# Fitting a helical minibinder to the strands of a DUF4468 protein

A methionine lies on one strand of the target, its flexible, oily side chain surrounded by a leucine, valines and a scattering of lysines and glutamates. Together with a neighbouring loop, these residues form the site explored here, on a DUF4468 domain-containing protein from Flavobacterium.

Target sequence: MKKILIMLLSAITALAQNDFKVAGQEISWEKSFPADDTNIVALLEKQPGLKVVSFTDNVYKGHGSLTKNNCESGSGLMRNNCNFNFLIMVNPDSYVVKVTNLQVLEKFGPMKAKTVASPCEKYFLGKEGLKKDEKTIADLNCLDNYLTDIFAIGSTGNTR

The starting design was a helical minibinder of 63 residues: SPRIRRMREQAQRNLDLVRAGERVPSDGISDEYAAFLNDPAGKREAIVLAEFVVEQLERQEAA

Here is the predicted structure of the unmutated complex.
Amino acid sequence: MKKILIMLLSAITALAQNDFKVAGQEISWEKSFPADDTNIVALLEKQPGLKVVSFTDNVYKGHGSLTKNNCESGSGLMRNNCNFNFLIMVNPDSYVVKVTNLQVLEKFGPMKAKTVASPCEKYFLGKEGLKKDEKTIADLNCLDNYLTDIFAIGSTGNTR
Amino acid sequence: SPRIRRMREQAQRNLDLVRAGERVPSDGISDEYAAFLNDPAGKREAIVLAEFVVEQLERQEAA
């Protein structure tokens, strides 16, 4: 009985499974993917909403836009478009993606004519790191799934 | 791995030079990468990229 309770508590903490990290009052997202294609750049450039800005050796940088619908479990914040920067390092058997400067593009005013870019830290960063309330966890999981789907371009069977 | 350690040590030296605003030599990296790290107009982006490279090599070294 005690071992079952301990395992449930561990499982609850493990259910906050997303790849967002906090360093120096900044939120980033970082995930490693298996490499099963030799030309990741060509595949990245085919993804809607991604633009590779520069390319050096095995490291790539670019910009991204979240212009597709968000997951239904997220808050109304997830209905906004987002912009972000990304870095990718390609290794022989994997590539690692780091997303930074994620901004939510909120629309205000009559006919939603005004757009304000807010850093995601405004909504998701608290005094002790990432906020742990149910809405924030749902929003981060929604973004994690979206970013995973966008950047898992070389693997069709492992994105889920 | 001794190879991964040498790569991480060079990446760390490059990061330190970028932070200090000093020239990063092209030894062991492409000329394009060195030019990016040496561009004073893009110092913040260069630091972010150099830090990312160090972080990944540290992770590989620990594995």

Every structure and binding effect described here was computed, and none was measured. A script chose the edits, and each mutant was built from and compared with the best design so far, called the current lead. Edits always refer to the binder, as do residues not identified as the target's.

## Helix 3 and the target's strands

At the start, helix 3 lay across the strands, with Phe52 and Gln56 both touching that methionine, target Met89. Helix 2 added Tyr33 against target Thr56 and Phe36 against target Lys61.

After Ser30Asp + Arg59Lys, the modelled interface was plausibly as stable as before. Lysine kept arginine's positive charge, and with it both the salt bridge to target Glu30 and the closeness to target Lys21. Ser30 had lacked a steady partner, whereas Asp30 touched target Thr56 but came near the negative charge of target Asp57. Those effects may have cancelled, and neither edit was kept.

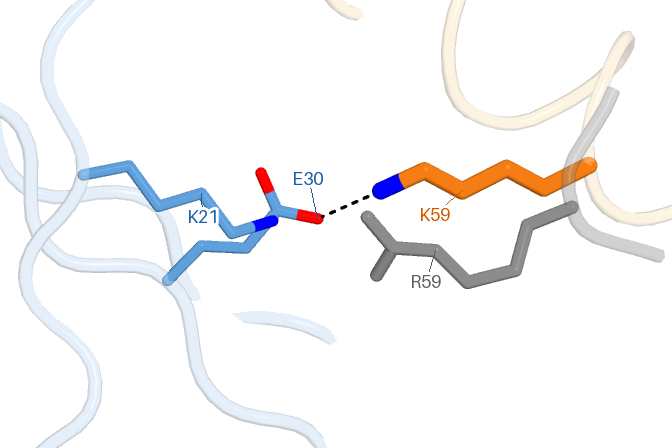
Arg59Lys beside target Lys21 and Glu30, with the old side chain in gray, the new one in orange and target residues in blue. Dashes in these pictures mark polar contacts in a single prediction; the text counts only contacts that most of the models share.

Introduced into the binder, Glu45Asn + Leu57Phe lowered the predicted affinity. Glu45 had only grazed target Lys61, and Leu57 had made no lasting contact. The mutant could not be placed reliably on the target, so no new contacts explain the result. Losing a negative charge near a lysine is one possible cause, and the bulk of the new ring is another.

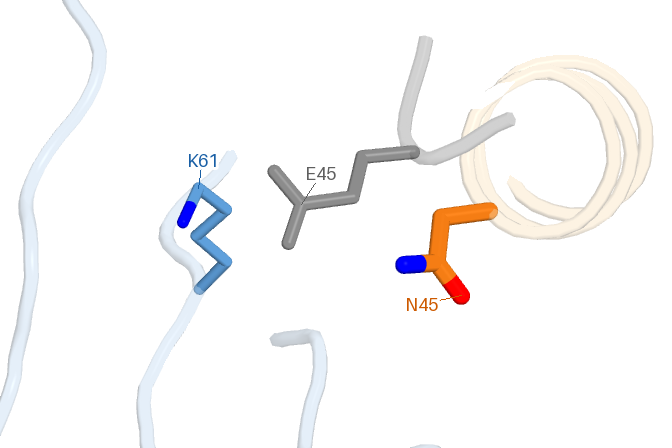
Glu45Asn and target Lys61.

Our model suggested that Val53Leu + Leu57Asp severely hindered recognition of the target. Val53 had rested against target Val59, but the mutant had no dependable bound arrangement. Leucine branches farther from the backbone than valine and may have fitted poorly, while aspartate may have brought a charge too near the hydrophobic patch.

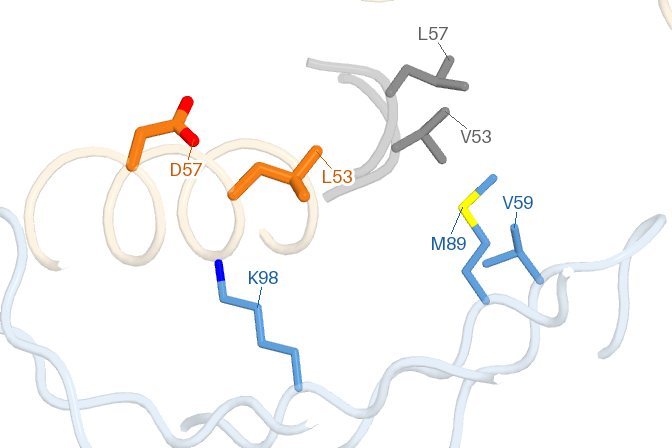
Val53Leu + Leu57Asp laid onto the earlier design's pose, with target Val59, Met89 and Lys98.

With Val53Arg + Glu55Val, the interface was predicted to be less stable. One edit put a long, charged side chain where valine had met target Val59, and the other removed the acid that had paired with target Lys98. Either could have hurt, although the mutant's position on the target was too uncertain to tell.

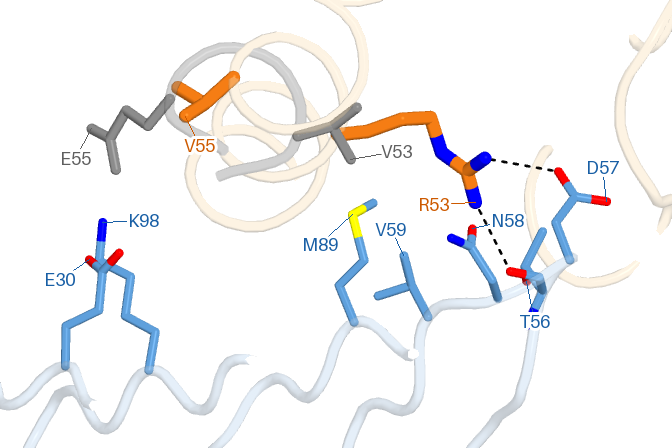
Val53Arg + Glu55Val among target residues including Glu30, Val59, Met89 and Lys98.

Glu32Leu + Phe52Arg gave a computed affinity that was badly compromised. Glu32 had merely brushed target Phe55, but Phe52 had nestled among target Leu87, Ile88, Met89, Val96 and Lys98. No convincing complex emerged. Arginine would seem a poor match for a mostly nonpolar surface bordered by a lysine, though its effect was not tested alone.

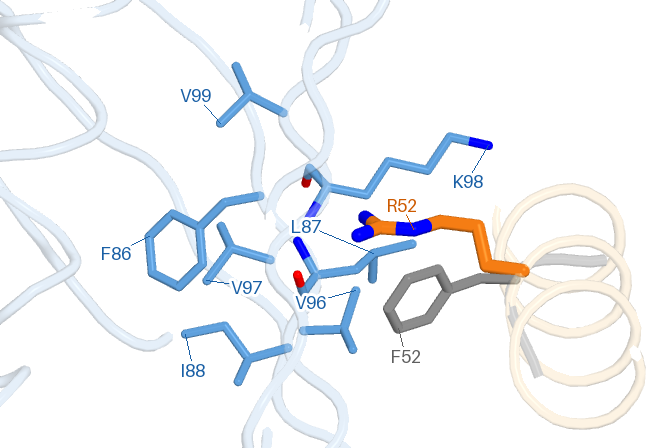
Phe52Arg with target residues including Leu87, Ile88, Val96 and Lys98.

The model indicated that Phe52Tyr + Gln56Met greatly impaired recognition. Gln56 had hydrogen-bonded to target Glu30 while lying against target Met89 and Val96. Methionine cannot donate that bond, and tyrosine adds a hydroxyl that is costly to bury without a partner. Both explanations remained inferences, because the bound geometry was unresolved. The starting design was still the current lead.

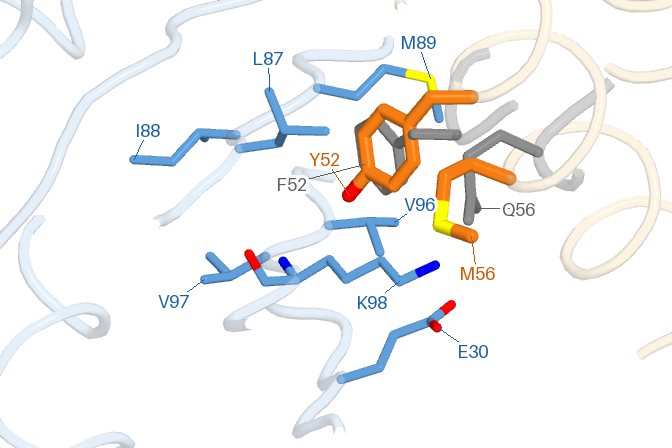
Phe52Tyr + Gln56Met with target residues including Glu30, Leu87, Met89 and Val96.

## Around target Val59 and Lys61

After Phe36Trp + Leu49Tyr, the computed interface was plausibly more stable. Trp36 kept the old contact with target Lys61 and also reached target Phe55. Where Leu49 had touched only target Leu87, Tyr49 added target Phe55, Val59 and Lys61, and nearby Phe52 picked up target Val59. The larger rings probably covered more nonpolar surface, which includes the hydrocarbon stem of a lysine. Both edits were carried forward.

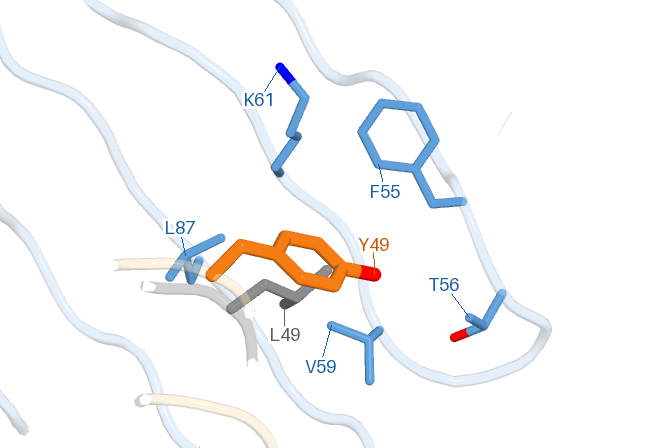
Leu49Tyr with target Phe55, Thr56, Val59, Lys61 and Leu87.

Added to the current lead, Met7Arg + Val53Ile improved the predicted affinity. Position 7, on helix 1, had no steady target contact before or after. Ile53 stayed against target Val59, and Glu45 settled against target Lys61. Isoleucine keeps valine's branching next to the backbone while adding a carbon, which may have made a snugger fit, but the credit could not be divided. Both edits were kept.

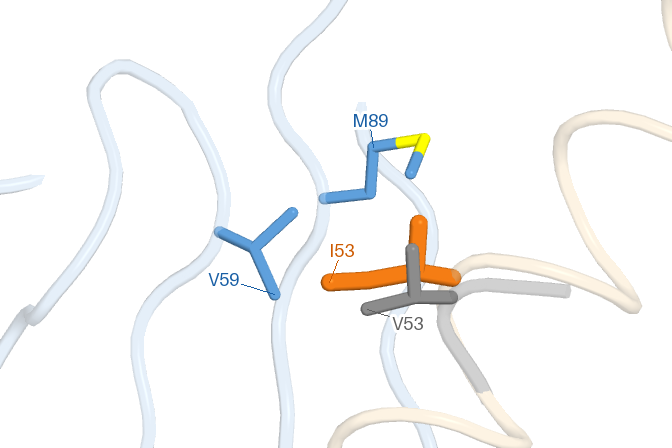
Val53Ile beside target Val59 and Met89.

## Helix 2 and the target's Phe55 loop

Our model suggested that Gln10Lys + Glu32Asp strongly hindered recognition. Neither residue at position 10 engaged the target. In the current lead Glu32 lay against target Phe55, and the shorter aspartate lost that contact. Tyr33 and Trp36 also let go of the same ring, while Tyr49 moved its hydrogen bond from the backbone of target Val59 to that of target Thr56. The binder seemed to have shifted along the loop.

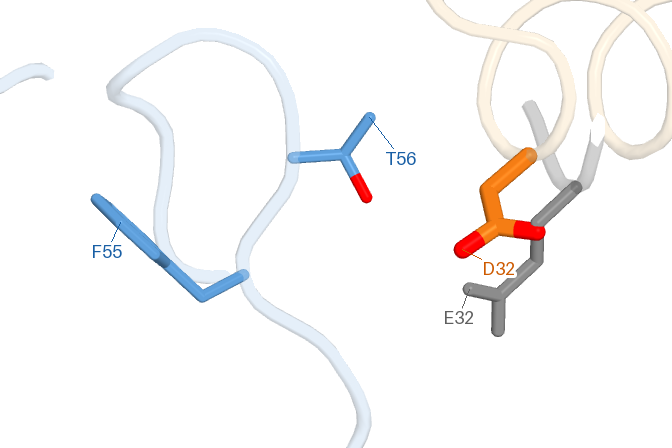
Glu32Asp with target Phe55 and Thr56.

The interface after Glu32Asp + Ala41Asn was expected to be less stable. Asp32 touched target Thr56 in place of Phe55, and position 41, in a binder loop, stayed out of contact. Trp36 gained target Ser54 and Thr56, but both it and Tyr33 lost target Phe55, and Glu45 slipped off target Lys61. The new contacts apparently did not make up for the old ones.

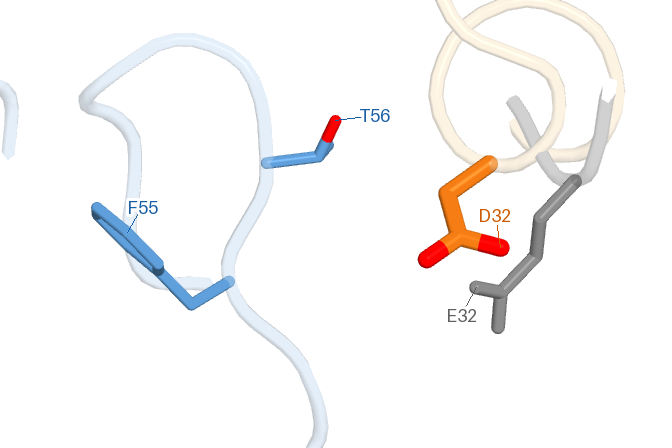
Glu32Asp shown beside target Phe55 and Thr56.

Introducing Glu32Asp + Ala50Leu gave a greatly improved predicted affinity. The edited side chains explained little, since Asp32 only skimmed target Phe55 and Leu50, like the alanine before it, had no steady target partner. Elsewhere, Arg7 formed hydrogen bonds to target Asn58 and the backbone of target Asp57, and Leu57 reached target Met89. Glu45 lost its packing against target Lys61, and Tyr49 its bond to the backbone of target Val59.

Because Glu32Asp had also appeared in two poorer mutants, Ala50Leu was the likelier contributor, perhaps by adjusting how the helices sat together. It was never tested alone, and both edits entered the current lead.

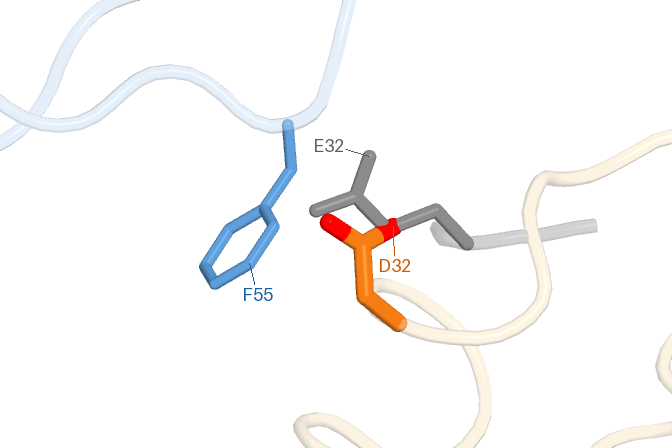
Glu32Asp and target Phe55.

## The binder's aromatic residues and their neighbours

According to the model, Trp36Phe + Gln56Arg left recognition about the same. The smaller ring still touched target Phe55 and Lys61. Arg56 turned the hydrogen bond with target Glu30 into a salt bridge and stayed against target Met89 and Val96, apparently filling both of glutamine's roles. Added packing by Glu45 on target Lys61 and Tyr49 on target Phe55 brought no clear advantage, so the current lead stood.

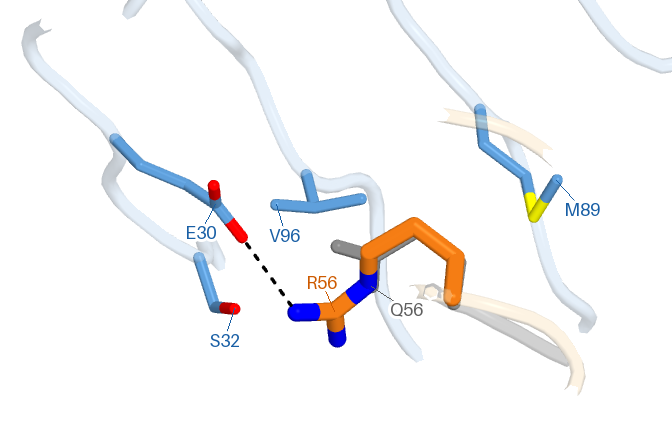
Gln56Arg with target Glu30, Ser32, Met89 and Val96.

After Tyr33Thr + Phe52Leu, the modelled interface was plausibly far less stable. Thr33 kept target Thr56 but lost target Phe55. Leu52 held target Leu87, Met89 and Lys98 but no longer reached Ile88 or Val96 on the target. Although Val48 gained target Lys98, Arg7 lost its hydrogen bonds and Trp36 left target Phe55. Replacing both rings with smaller groups probably left the interface underfilled.

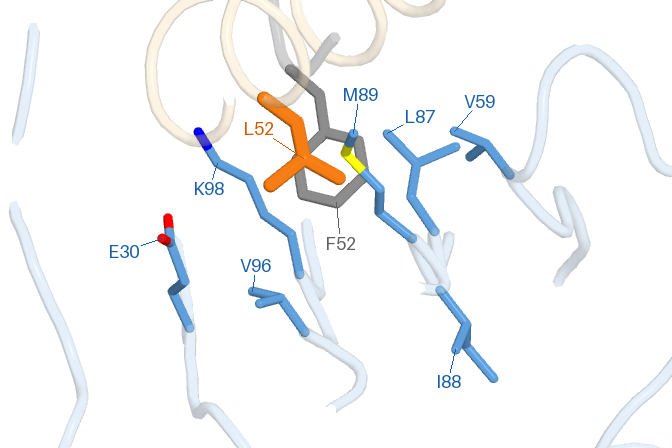
Phe52Leu with target residues including Leu87, Ile88, Met89, Val96 and Lys98.

With Trp36Phe + Tyr49Phe, the computed affinity was roughly conserved. Phe36 kept the tryptophan's partners. Phe49 gave up the hydrogen bond that Tyr49 made to target Thr56 in the current lead, but it lay against that residue and target Phe55 while retaining target Val59, Lys61 and Leu87. The ring therefore seemed to matter more than its hydroxyl. Neither edit was adopted.

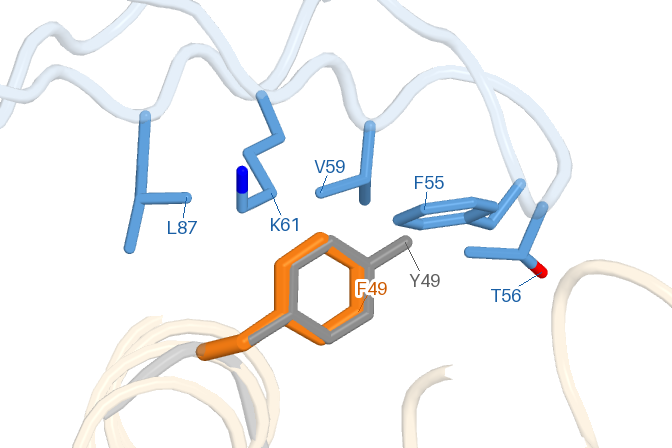
Tyr49Phe with target Phe55, Thr56, Val59, Lys61 and Leu87.

Our model suggested that Glu45Gln + Phe52Met sharply weakened recognition. Glutamine removed the charge behind the current lead's salt bridge from Glu45 to target Lys61, and methionine replaced a flat, rigid ring with a flexible chain. The mutant found no trustworthy placement, so it could only hint that position 52 needs shape as well as hydrophobicity.

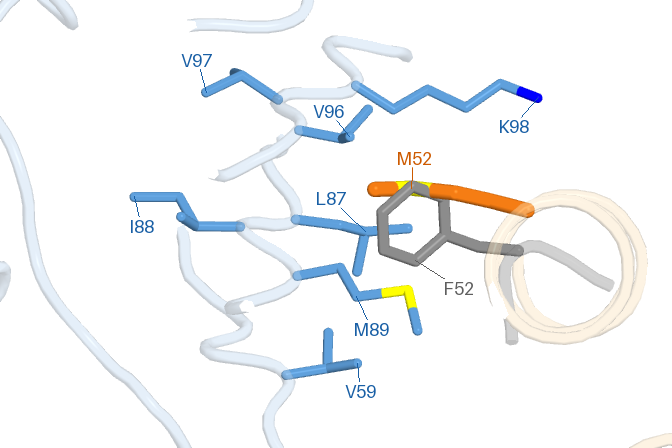
Phe52Met with target residues including Val59, Leu87, Met89, Val96 and Lys98.

The interface after Arg7Met + Tyr49Phe was predicted to be less stable. Met7 made none of arginine's hydrogen bonds to the target loop. Phe49 stayed on target Val59, Lys61 and Leu87 but lacked the bond to target Thr56. Since Tyr49Phe had been tolerated alongside Trp36Phe, suspicion fell on the loss of Arg7, or on losing both polar links to the loop at once.

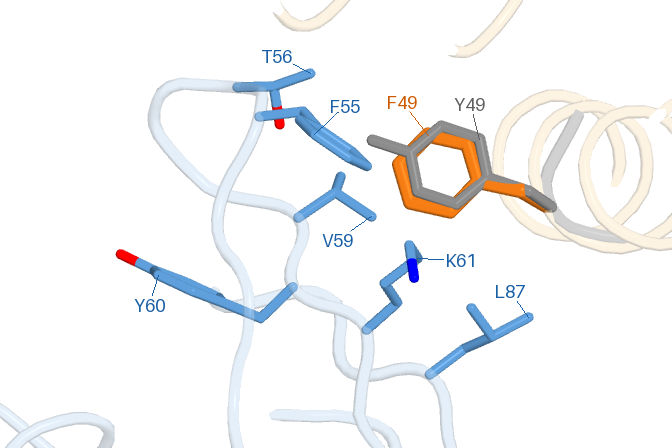
Tyr49Phe among target residues including Thr56, Val59, Lys61 and Leu87.

Built into the current lead, Tyr33Trp + Leu57Tyr reduced the expected affinity. Trp33 kept target Phe55 and Thr56, spread onto target Ser54, Val59 and Lys61, and made a backbone hydrogen bond to that serine. Tyr57 retained target Met89 and bonded to target Asn58. However, Arg7 lost the backbone of target Asp57, Trp36 lost target Phe55, and Glu45 exchanged its salt bridge for a hydrogen bond to target Asn85. The bulkier residues may have gained contacts at their neighbours' expense.

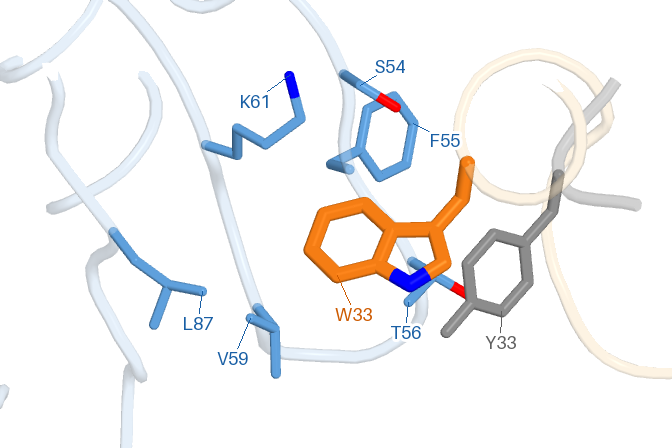
Tyr33Trp with target Ser54, Phe55, Thr56, Val59, Lys61 and Leu87.

## The whole interface

The best design overall carried Met7Arg + Glu32Asp + Phe36Trp + Leu49Tyr + Ala50Leu + Val53Ile. It was predicted to bind far better than the start, and its interface was modelled with confidence.

Final sequence: SPRIRRRREQAQRNLDLVRAGERVPSDGISDDYAAWLNDPAGKREAIVYLEFIVEQLERQEAA

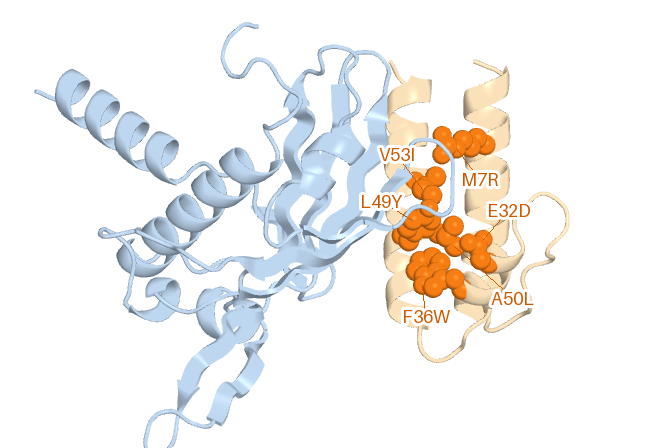
The final complex, with the target in pale blue, the binder in pale orange and side chains that differ from the start as orange spheres.

The predictions favored a nonpolar centre built on Phe52, set against target Leu87, Ile88, Met89, Val96 and Lys98. Beside it, they favored isoleucine at position 53 on target Val59, and leucines at position 57, on target Met89, and at position 50, away from direct contact. Toward target Phe55 and Lys61 they favored rings: tyrosine at 33, tryptophan or phenylalanine at 36, and tyrosine or phenylalanine at 49.

Around that centre, the favored design supplied polar partners. Arg7 bonded to the target loop and Gln60 to target Asn91, while Arg44, Glu45, Glu55 and Arg59 paired with target Glu26, Lys61, Lys98 and Glu30, respectively. Position 56 accepted glutamine or arginine, both able to lie across the hydrophobic patch and bond to target Glu30.

Since edits came in pairs, the warnings are tentative. The predictions leaned against replacing Phe52, putting a charge at 53 or 57, neutralizing Glu45 or Glu55, and making changes that drew the rings of helix 2 away from target Phe55.